Target, a DUF4402 domain-containing protein from Pseudomonadota: MKSVVVALIALFTLHLAYNASSATTADISTHNSDQFYDINMEILVSGEITSKPRIILKVGGSGSIELSSDEDNYLIAVQTGSPQIESGEVLVPTSFDFTYETQGEAGKINTRMNLPLGQTVYLGSKTNMDGDVQLNASINVIAEAPKW

Starting binder, a nanobody of 126 residues: EVQLQASGGGLVQAGGSLRLSCAASGRTFSTRAMAWFRQAPGKEREFVTAINWDGSLRSYTDSVKGRFTISRDNAKNTVYLEMNSLKPEDTAVYYCATRRRRGSYIIYDDSGYDYWGQGTQVTVSS

The two are predicted to dock like this:
Amino acid sequence: MKSVVVALIALFTLHLAYNASSATTADISTHNSDQFYDINMEILVSGEITSKPRIILKVGGSGSIELSSDEDNYLIAVQTGSPQIESGEVLVPTSFDFTYETQGEAGKINTRMNLPLGQTVYLGSKTNMDGDVQLNASINVIAEAPKW
Amino acid sequence: EVQLQASGGGLVQAGGSLRLSCAASGRTFSTRAMAWFRQAPGKEREFVTAINWDGSLRSYTDSVKGRFTISRDNAKNTVYLEMNSLKPEDTAVYYCATRRRRGSYIIYDDSGYDYWGQGTQVTVSS
Repeated sequence: MKSVVVALIALFTLHLAYNASSATTADISTHNSDQFYDINMEILVSGEITSKPRIILKVGGSGSIELSSDEDNYLIAVQTGSPQIESGEVLVPTSFDFTYETQGEAGKINTRMNLPLGQTVYLGSKTNMDGDVQLNASINVIAEAPKW
Repeated sequence: EVQLQASGGGLVQAGGSLRLSCAASGRTFSTRAMAWFRQAPGKEREFVTAINWDGSLRSYTDSVKGRFTISRDNAKNTVYLEMNSLKPEDTAVYYCATRRRRGSYIIYDDSGYDYWGQGTQVTVSS
């Protein structure tokens, strides 16, 4: 009997599908719309982190962030899907479109992948004349948008 | 306490331009992030754009990117939204909102903002 993995998948899958039609609908519905992704990114140039942009979106939402200075311009667009269970792990479908201008060069890193929660993941790099430009990201689920 | 007053809305033909202003009261404006949200009739309030306290981080929802520009003037305690190439879909009440600086990040959800203006109506006719 596949107790642990089936129980985790059945708990999330059956809880969303099964209980949406059953007697506990009112209690479950009080929390449906308050989950968010906390997305932390790292931009590296020649192996050194130069920026740590962060964006907070509703689950399944999309957004972008622009970073501008006298010498550097970065644009990261993020699209997210709902969390999925794959092989017993929670993964988030994501798309990252990173456009940069730095040190007189321009480039793009475009990545689609299913991200695990809580881990910084390499999304890609591009070789420039003065060193590589690299993007990393991590994603977490949080219950409320930060208000501090 | 922060009070926000949005202004500059009006009726404009499609393809036209408007500039919204949001004036803030209080001495802490220069330490706060600012955002514009909008709400069309029968729809949920949605994120339009945001800017961090010093203007180094900006964000735009996809439907307005390239057409809208957010800026701020901390000496005047004011944030601006320049809206160009307006479309009928841009018709909404536009609200400015603020939150504390804590961290250099952009929050897309309206629950992340603690003070709100009363809004200004933008109507784009076809």

The site lay mainly along the target strands carrying R54 to K58 and S62 to S68, together with F36 and the tail from E144 to W148. Numbering is sequential along each chain and follows no antibody scheme. The binder's CDR2 paired backbone to backbone with target E66 and S68, and its CDR3 did the same with target R54 and I56, laying side chains across the strands and tail. All structures and binding effects here were computed, and none was tested experimentally.

Each mutant was made from, and compared with, the best design so far, called the template.

## R102K and I107G

This mutant changed R to K at position 102 and I to G at position 107; predicted binding was greatly diminished. In the template, binder I107 rested against target I56 and P146, while binder R102 only grazed target W148. The mutant could not be placed reliably on the target. Losing the isoleucine's packing was a plausible cause, but the two replacements were not separated.

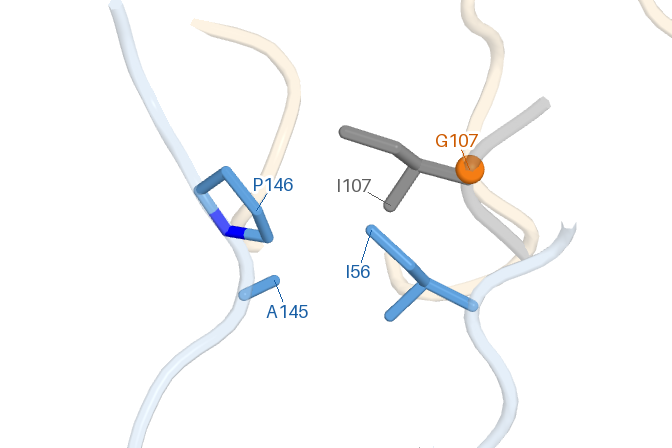
I to G at position 107, overlaid on the template's pose, with the old side chain gray, the new residue orange and target I56, A145 and P146 blue. The close-ups each come from a single predicted structure, whose polar contacts are dashed; the text counts only contacts that most of the models share.

## I106G

I to G at position 106 was a probable impairment, and a large one. Binder I106 had made backbone hydrogen bonds with target R54 and I56 and packed against target I65. With glycine, no dependable complex emerged. Glycine can form the same backbone bonds, so the cost probably came from lost packing and a more flexible strand.

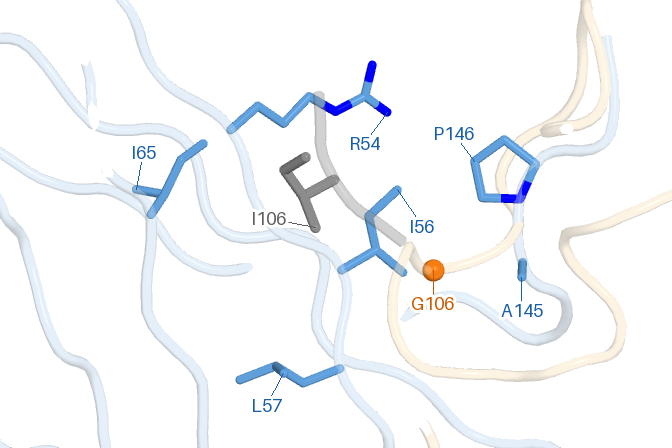
I to G at position 106, overlaid on the template's pose, with target R54, I56, L57, I65, A145 and P146.

## L57F and R100K

L to F at position 57 with R to K at position 100 gave a binder predicted to be poorer than the template. Binder F57 kept the leucine's contact with target I65 and added P53 and L67. Binder K100 made no lasting contact, whereas the arginine had leaned on target W148. Either replacement could have been responsible.

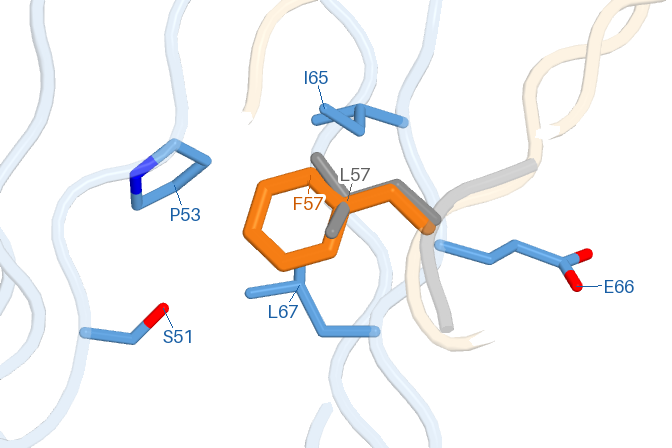
L to F at position 57, with target S51, P53, I65, E66 and L67.

## R100P and R101V

For R to P at position 100 with R to V at position 101, the computed effect on binding was favorable. Binder P100 lay against target W148 as the arginine had, and position 101 had no steady partner before or after. Elsewhere, binder L57 gained contact with target L67, and binder Y105 lost contact with target I56. Stiffening the loop or reducing its crowded positive charge may have helped, though neither replacement could be credited alone. Both entered the template.

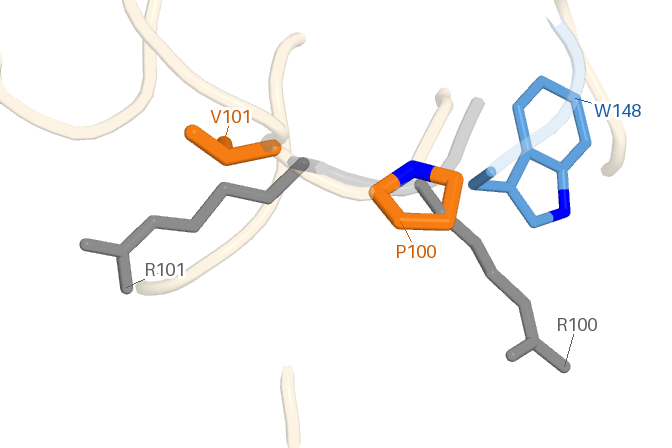
R to P at position 100 and R to V at position 101, with target W148.

## R58D

R to D at position 58 was predicted to make a much worse binder. Binder R58 had paired through its backbone with target E66, and the mutant found no convincing pose. Aspartate may have been repelled by that glutamate, and it is also poorly suited to strands.

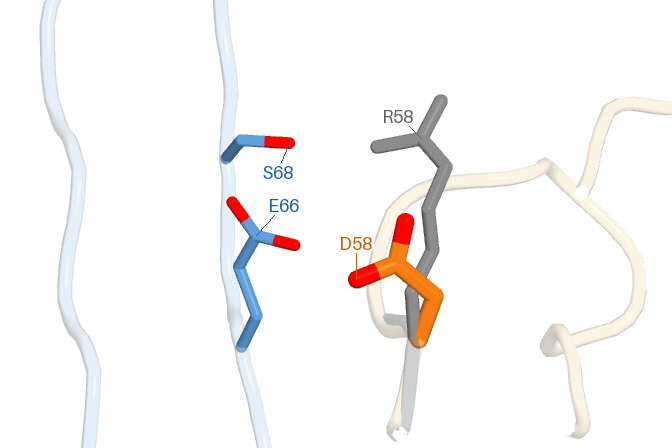
R to D at position 58, overlaid on the template's pose, with target E66 and S68.

## L57F

For L to F at position 57, now on its own, modeled binding was far lower. The ring touched target I65 and L67 just as the leucine did, but binder S104 in CDR3 lost a backbone hydrogen bond with target R54. The extra bulk may have disturbed how the two loops sat together on the site.

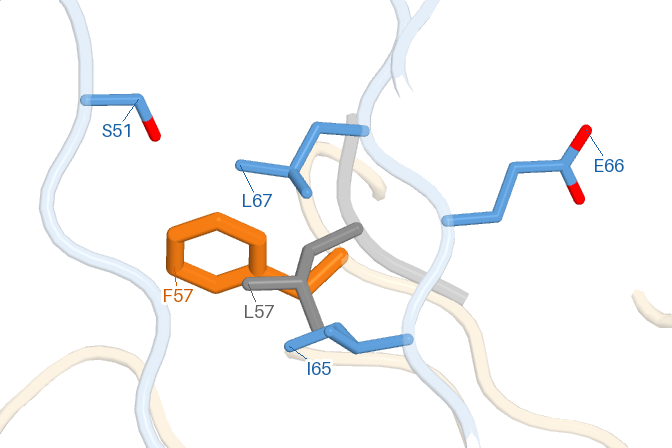
L to F at position 57, with target S51, I65, E66 and L67.

## G112L

This mutant changed G to L at position 112; expected binding was sharply diminished. Binder G112 had only brushed target A145, yet the mutant had no reliable placement. So faint a contact did not explain the loss. The loop may have needed glycine's small size or backbone freedom.

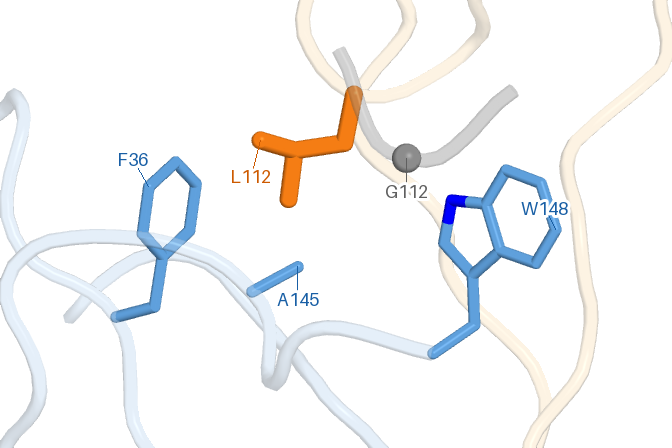
G to L at position 112, with target F36, A145 and W148.

## R102W

R to W at position 102 was a probable impairment. Both side chains packed against target W148, so the large ring brought no new partner. Binder L57 also lost contact with target L67, which suggested a small change in seating that extended to CDR2.

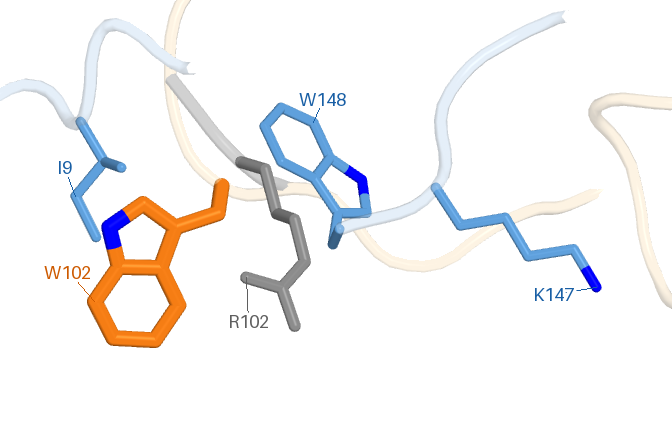
R to W at position 102, with target I9, K147 and W148.

## S56G

S to G at position 56 gave a binder predicted to be better than the template. The backbone hydrogen bond with target S68 survived, and binder E44, in the framework, gained a salt bridge with target K58. Glycine may have eased the CDR2 turn, although its link to the distant salt bridge was unclear. The replacement was carried forward.

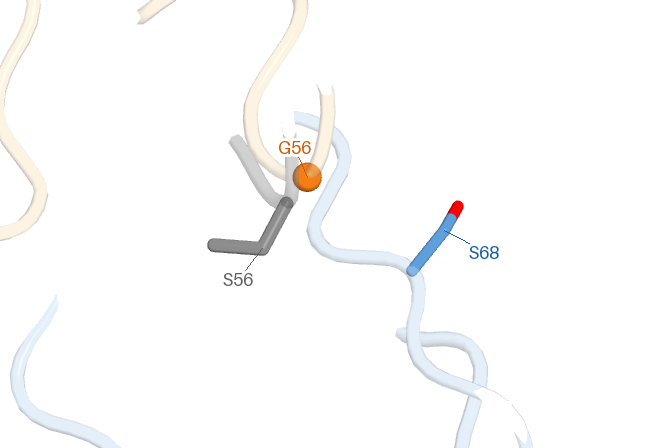
S to G at position 56, with target S68.

## I107T

For I to T at position 107, the computed effect on binding was strongly favorable. Binder T107 kept the isoleucine's contact with target I56 and added A145. Around it, binder Y105 regained target I56, binder I106 reached target I55, and binder D109 hydrogen-bonded to the backbone of target A145. In exchange, D109 gave up its salt bridge with target K58, and binder K65 lost contact with target L75.

Threonine retains isoleucine's strand-favoring branched shape but is smaller and more polar, which may have let CDR3 settle closer to the strand and tail. This mutant became the template.

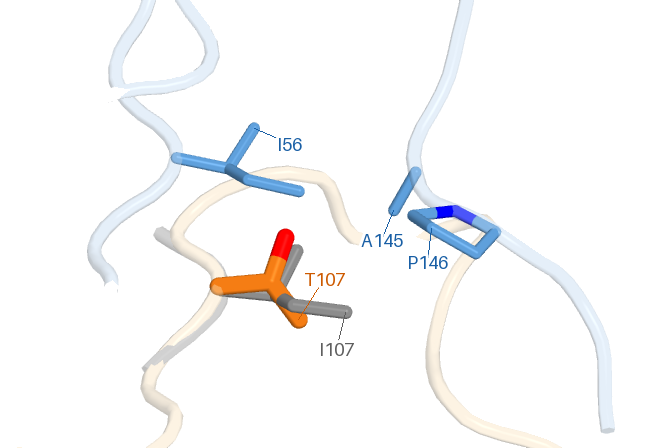
I to T at position 107, with target I56, A145 and P146.

## T107P and S111Y

T to P at position 107 with S to Y at position 111 was predicted to make a far worse binder. Binder T107 had sat against target I56 and A145, and the backbone of binder S111 had hydrogen-bonded to target K147. No trustworthy pose remained. Proline could have distorted the paired strand, or tyrosine could have crowded the tail; their effects were not separated.

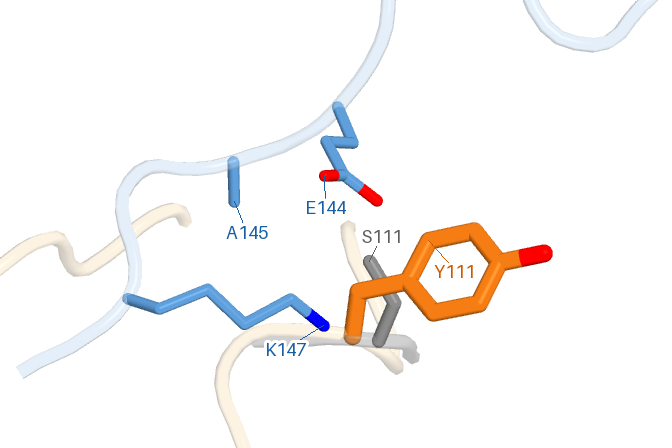
S to Y at position 111, overlaid on the template's pose, with target E144, A145 and K147.

## Y105G

For Y to G at position 105, modeled binding was much lower. The tyrosine had spanned target R54, I56 and W148, whereas glycine only skimmed R54 and W148. Binder I106, T107 and S111 lost their respective contacts with target I55, A145 and K147. Binder R99 and T107 now touched target W148, but apparently could not stand in for a ring bridging strand and tail.

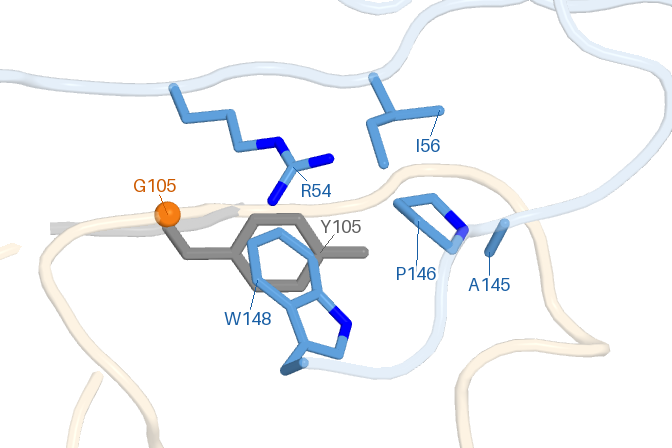
Y to G at position 105, with target R54, I56, A145, P146 and W148.

## Y108W

This mutant changed Y to W at position 108; predicted binding was greatly diminished. Binder Y108 had nestled against target I55, L57 and G63 and hydrogen-bonded to the backbones of target I56 and S64. The pose shifted, leaving W108 against target P53 and L67, its backbone paired with target E66. Tryptophan, larger and lacking the hydroxyl, probably did not fit the original niche.

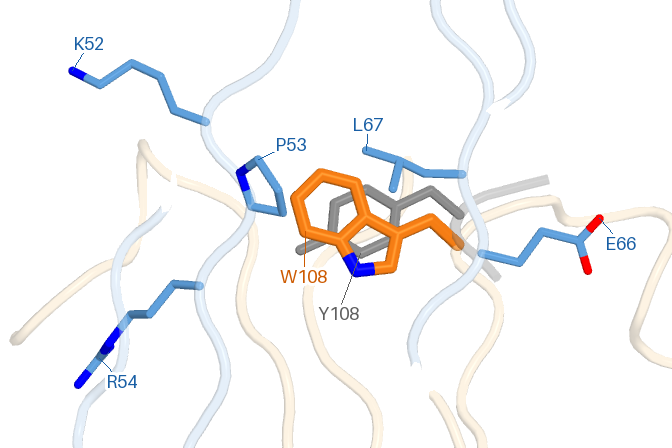
Y to W at position 108, with the template overlaid on the new pose beside target K52, P53, R54, E66 and L67.

## Y105I and D109T

Y to I at position 105 with D to T at position 109 was a probable impairment. Binder I105 held target R54 and W148 but not I56, and binder T109 held target F36 but lost the packing and hydrogen bond at A145. Binder T107 and S111 also let go of target A145 and K147, while binder R99, T107 and G112 gained contacts with target W148. The rearranged grip on the tail seemed less suitable, though neither replacement could be singled out.

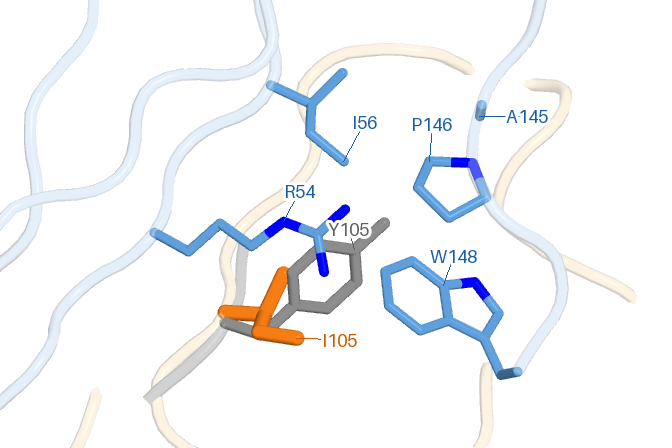
Y to I at position 105, with target R54, I56, A145, P146 and W148.

## R58K

R to K at position 58 was probably a neutral change, and the template stayed as it was. The lysine preserved the backbone pairing with target E66. Together with the aspartate result, this suggested that either long, positive side chain suited the position, while a short acidic one did not.

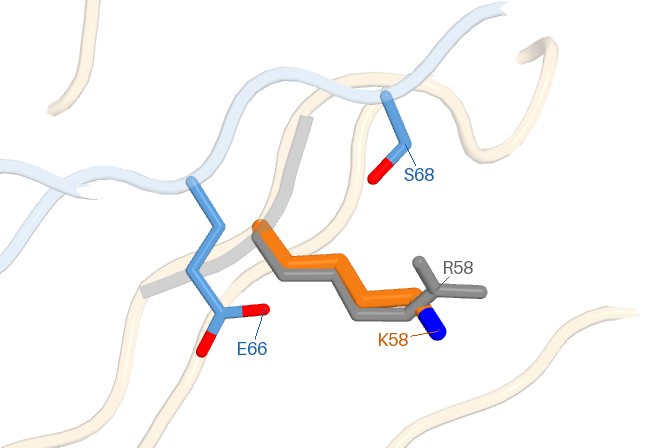
R to K at position 58, with target E66 and S68.

## Y108D

For Y to D at position 108, expected binding was far lower. The binder adopted a different pose, with D108 touching target L67 and hydrogen-bonding to the backbones of target E66 and S68. A small charged group was probably a poor substitute for the ring that had covered nonpolar target I55 and L57.

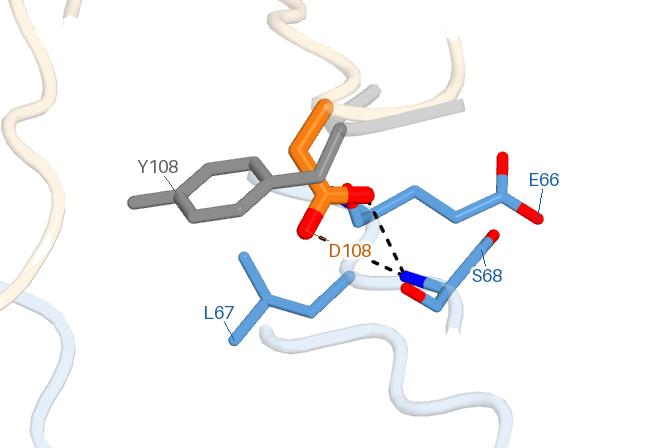
Y to D at position 108, with the template overlaid on the new pose beside target E66, L67 and S68.

## Final design and what the target favored

The best design overall: EVQLQASGGGLVQAGGSLRLSCAASGRTFSTRAMAWFRQAPGKEREFVTAINWDGGLRSYTDSVKGRFTISRDNAKNTVYLEMNSLKPEDTAVYYCATRPVRGSYITYDDSGYDYWGQGTQVTVSS

It carried S to G at position 56, R to P at position 100, R to V at position 101 and I to T at position 107. It was predicted to bind far better than the starting nanobody, and its interface was modeled with confidence.

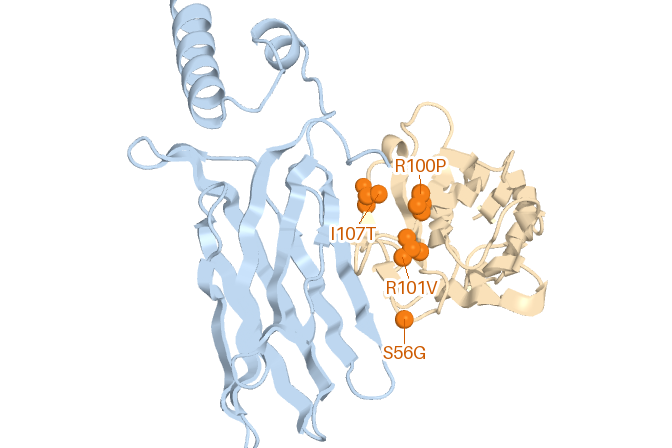
The whole final complex, with the target pale blue, the binder pale orange and the side chains that differ from the start as orange spheres.

The predictions favored a binder that paired its backbone with both target strands, with CDR3 positions 104 to 109 at the heart of the interface. They preferred tyrosine at 105 to bridge strand and tail, a nonpolar isoleucine at 106 against target I55 and I65, and a small, branched threonine at 107. Tyrosine at 108 supplied both nonpolar packing and a hydrogen bond, and neither tryptophan nor aspartate could replace it. Binder D109 engaged target F36 and A145, though it was never changed alone.

In CDR2, the models favored glycine at 56, leucine over phenylalanine at 57, and arginine or lysine at 58. Earlier in CDR3 than the paired strand, proline and valine at 100 and 101 were preferred, as a pair, over two arginines. The predictions argued against glycine at 105 or 106, aspartate at 58, and added bulk at 57, 102 or 112. Glycine or proline at 107 also looked risky, although each was seen only alongside another replacement.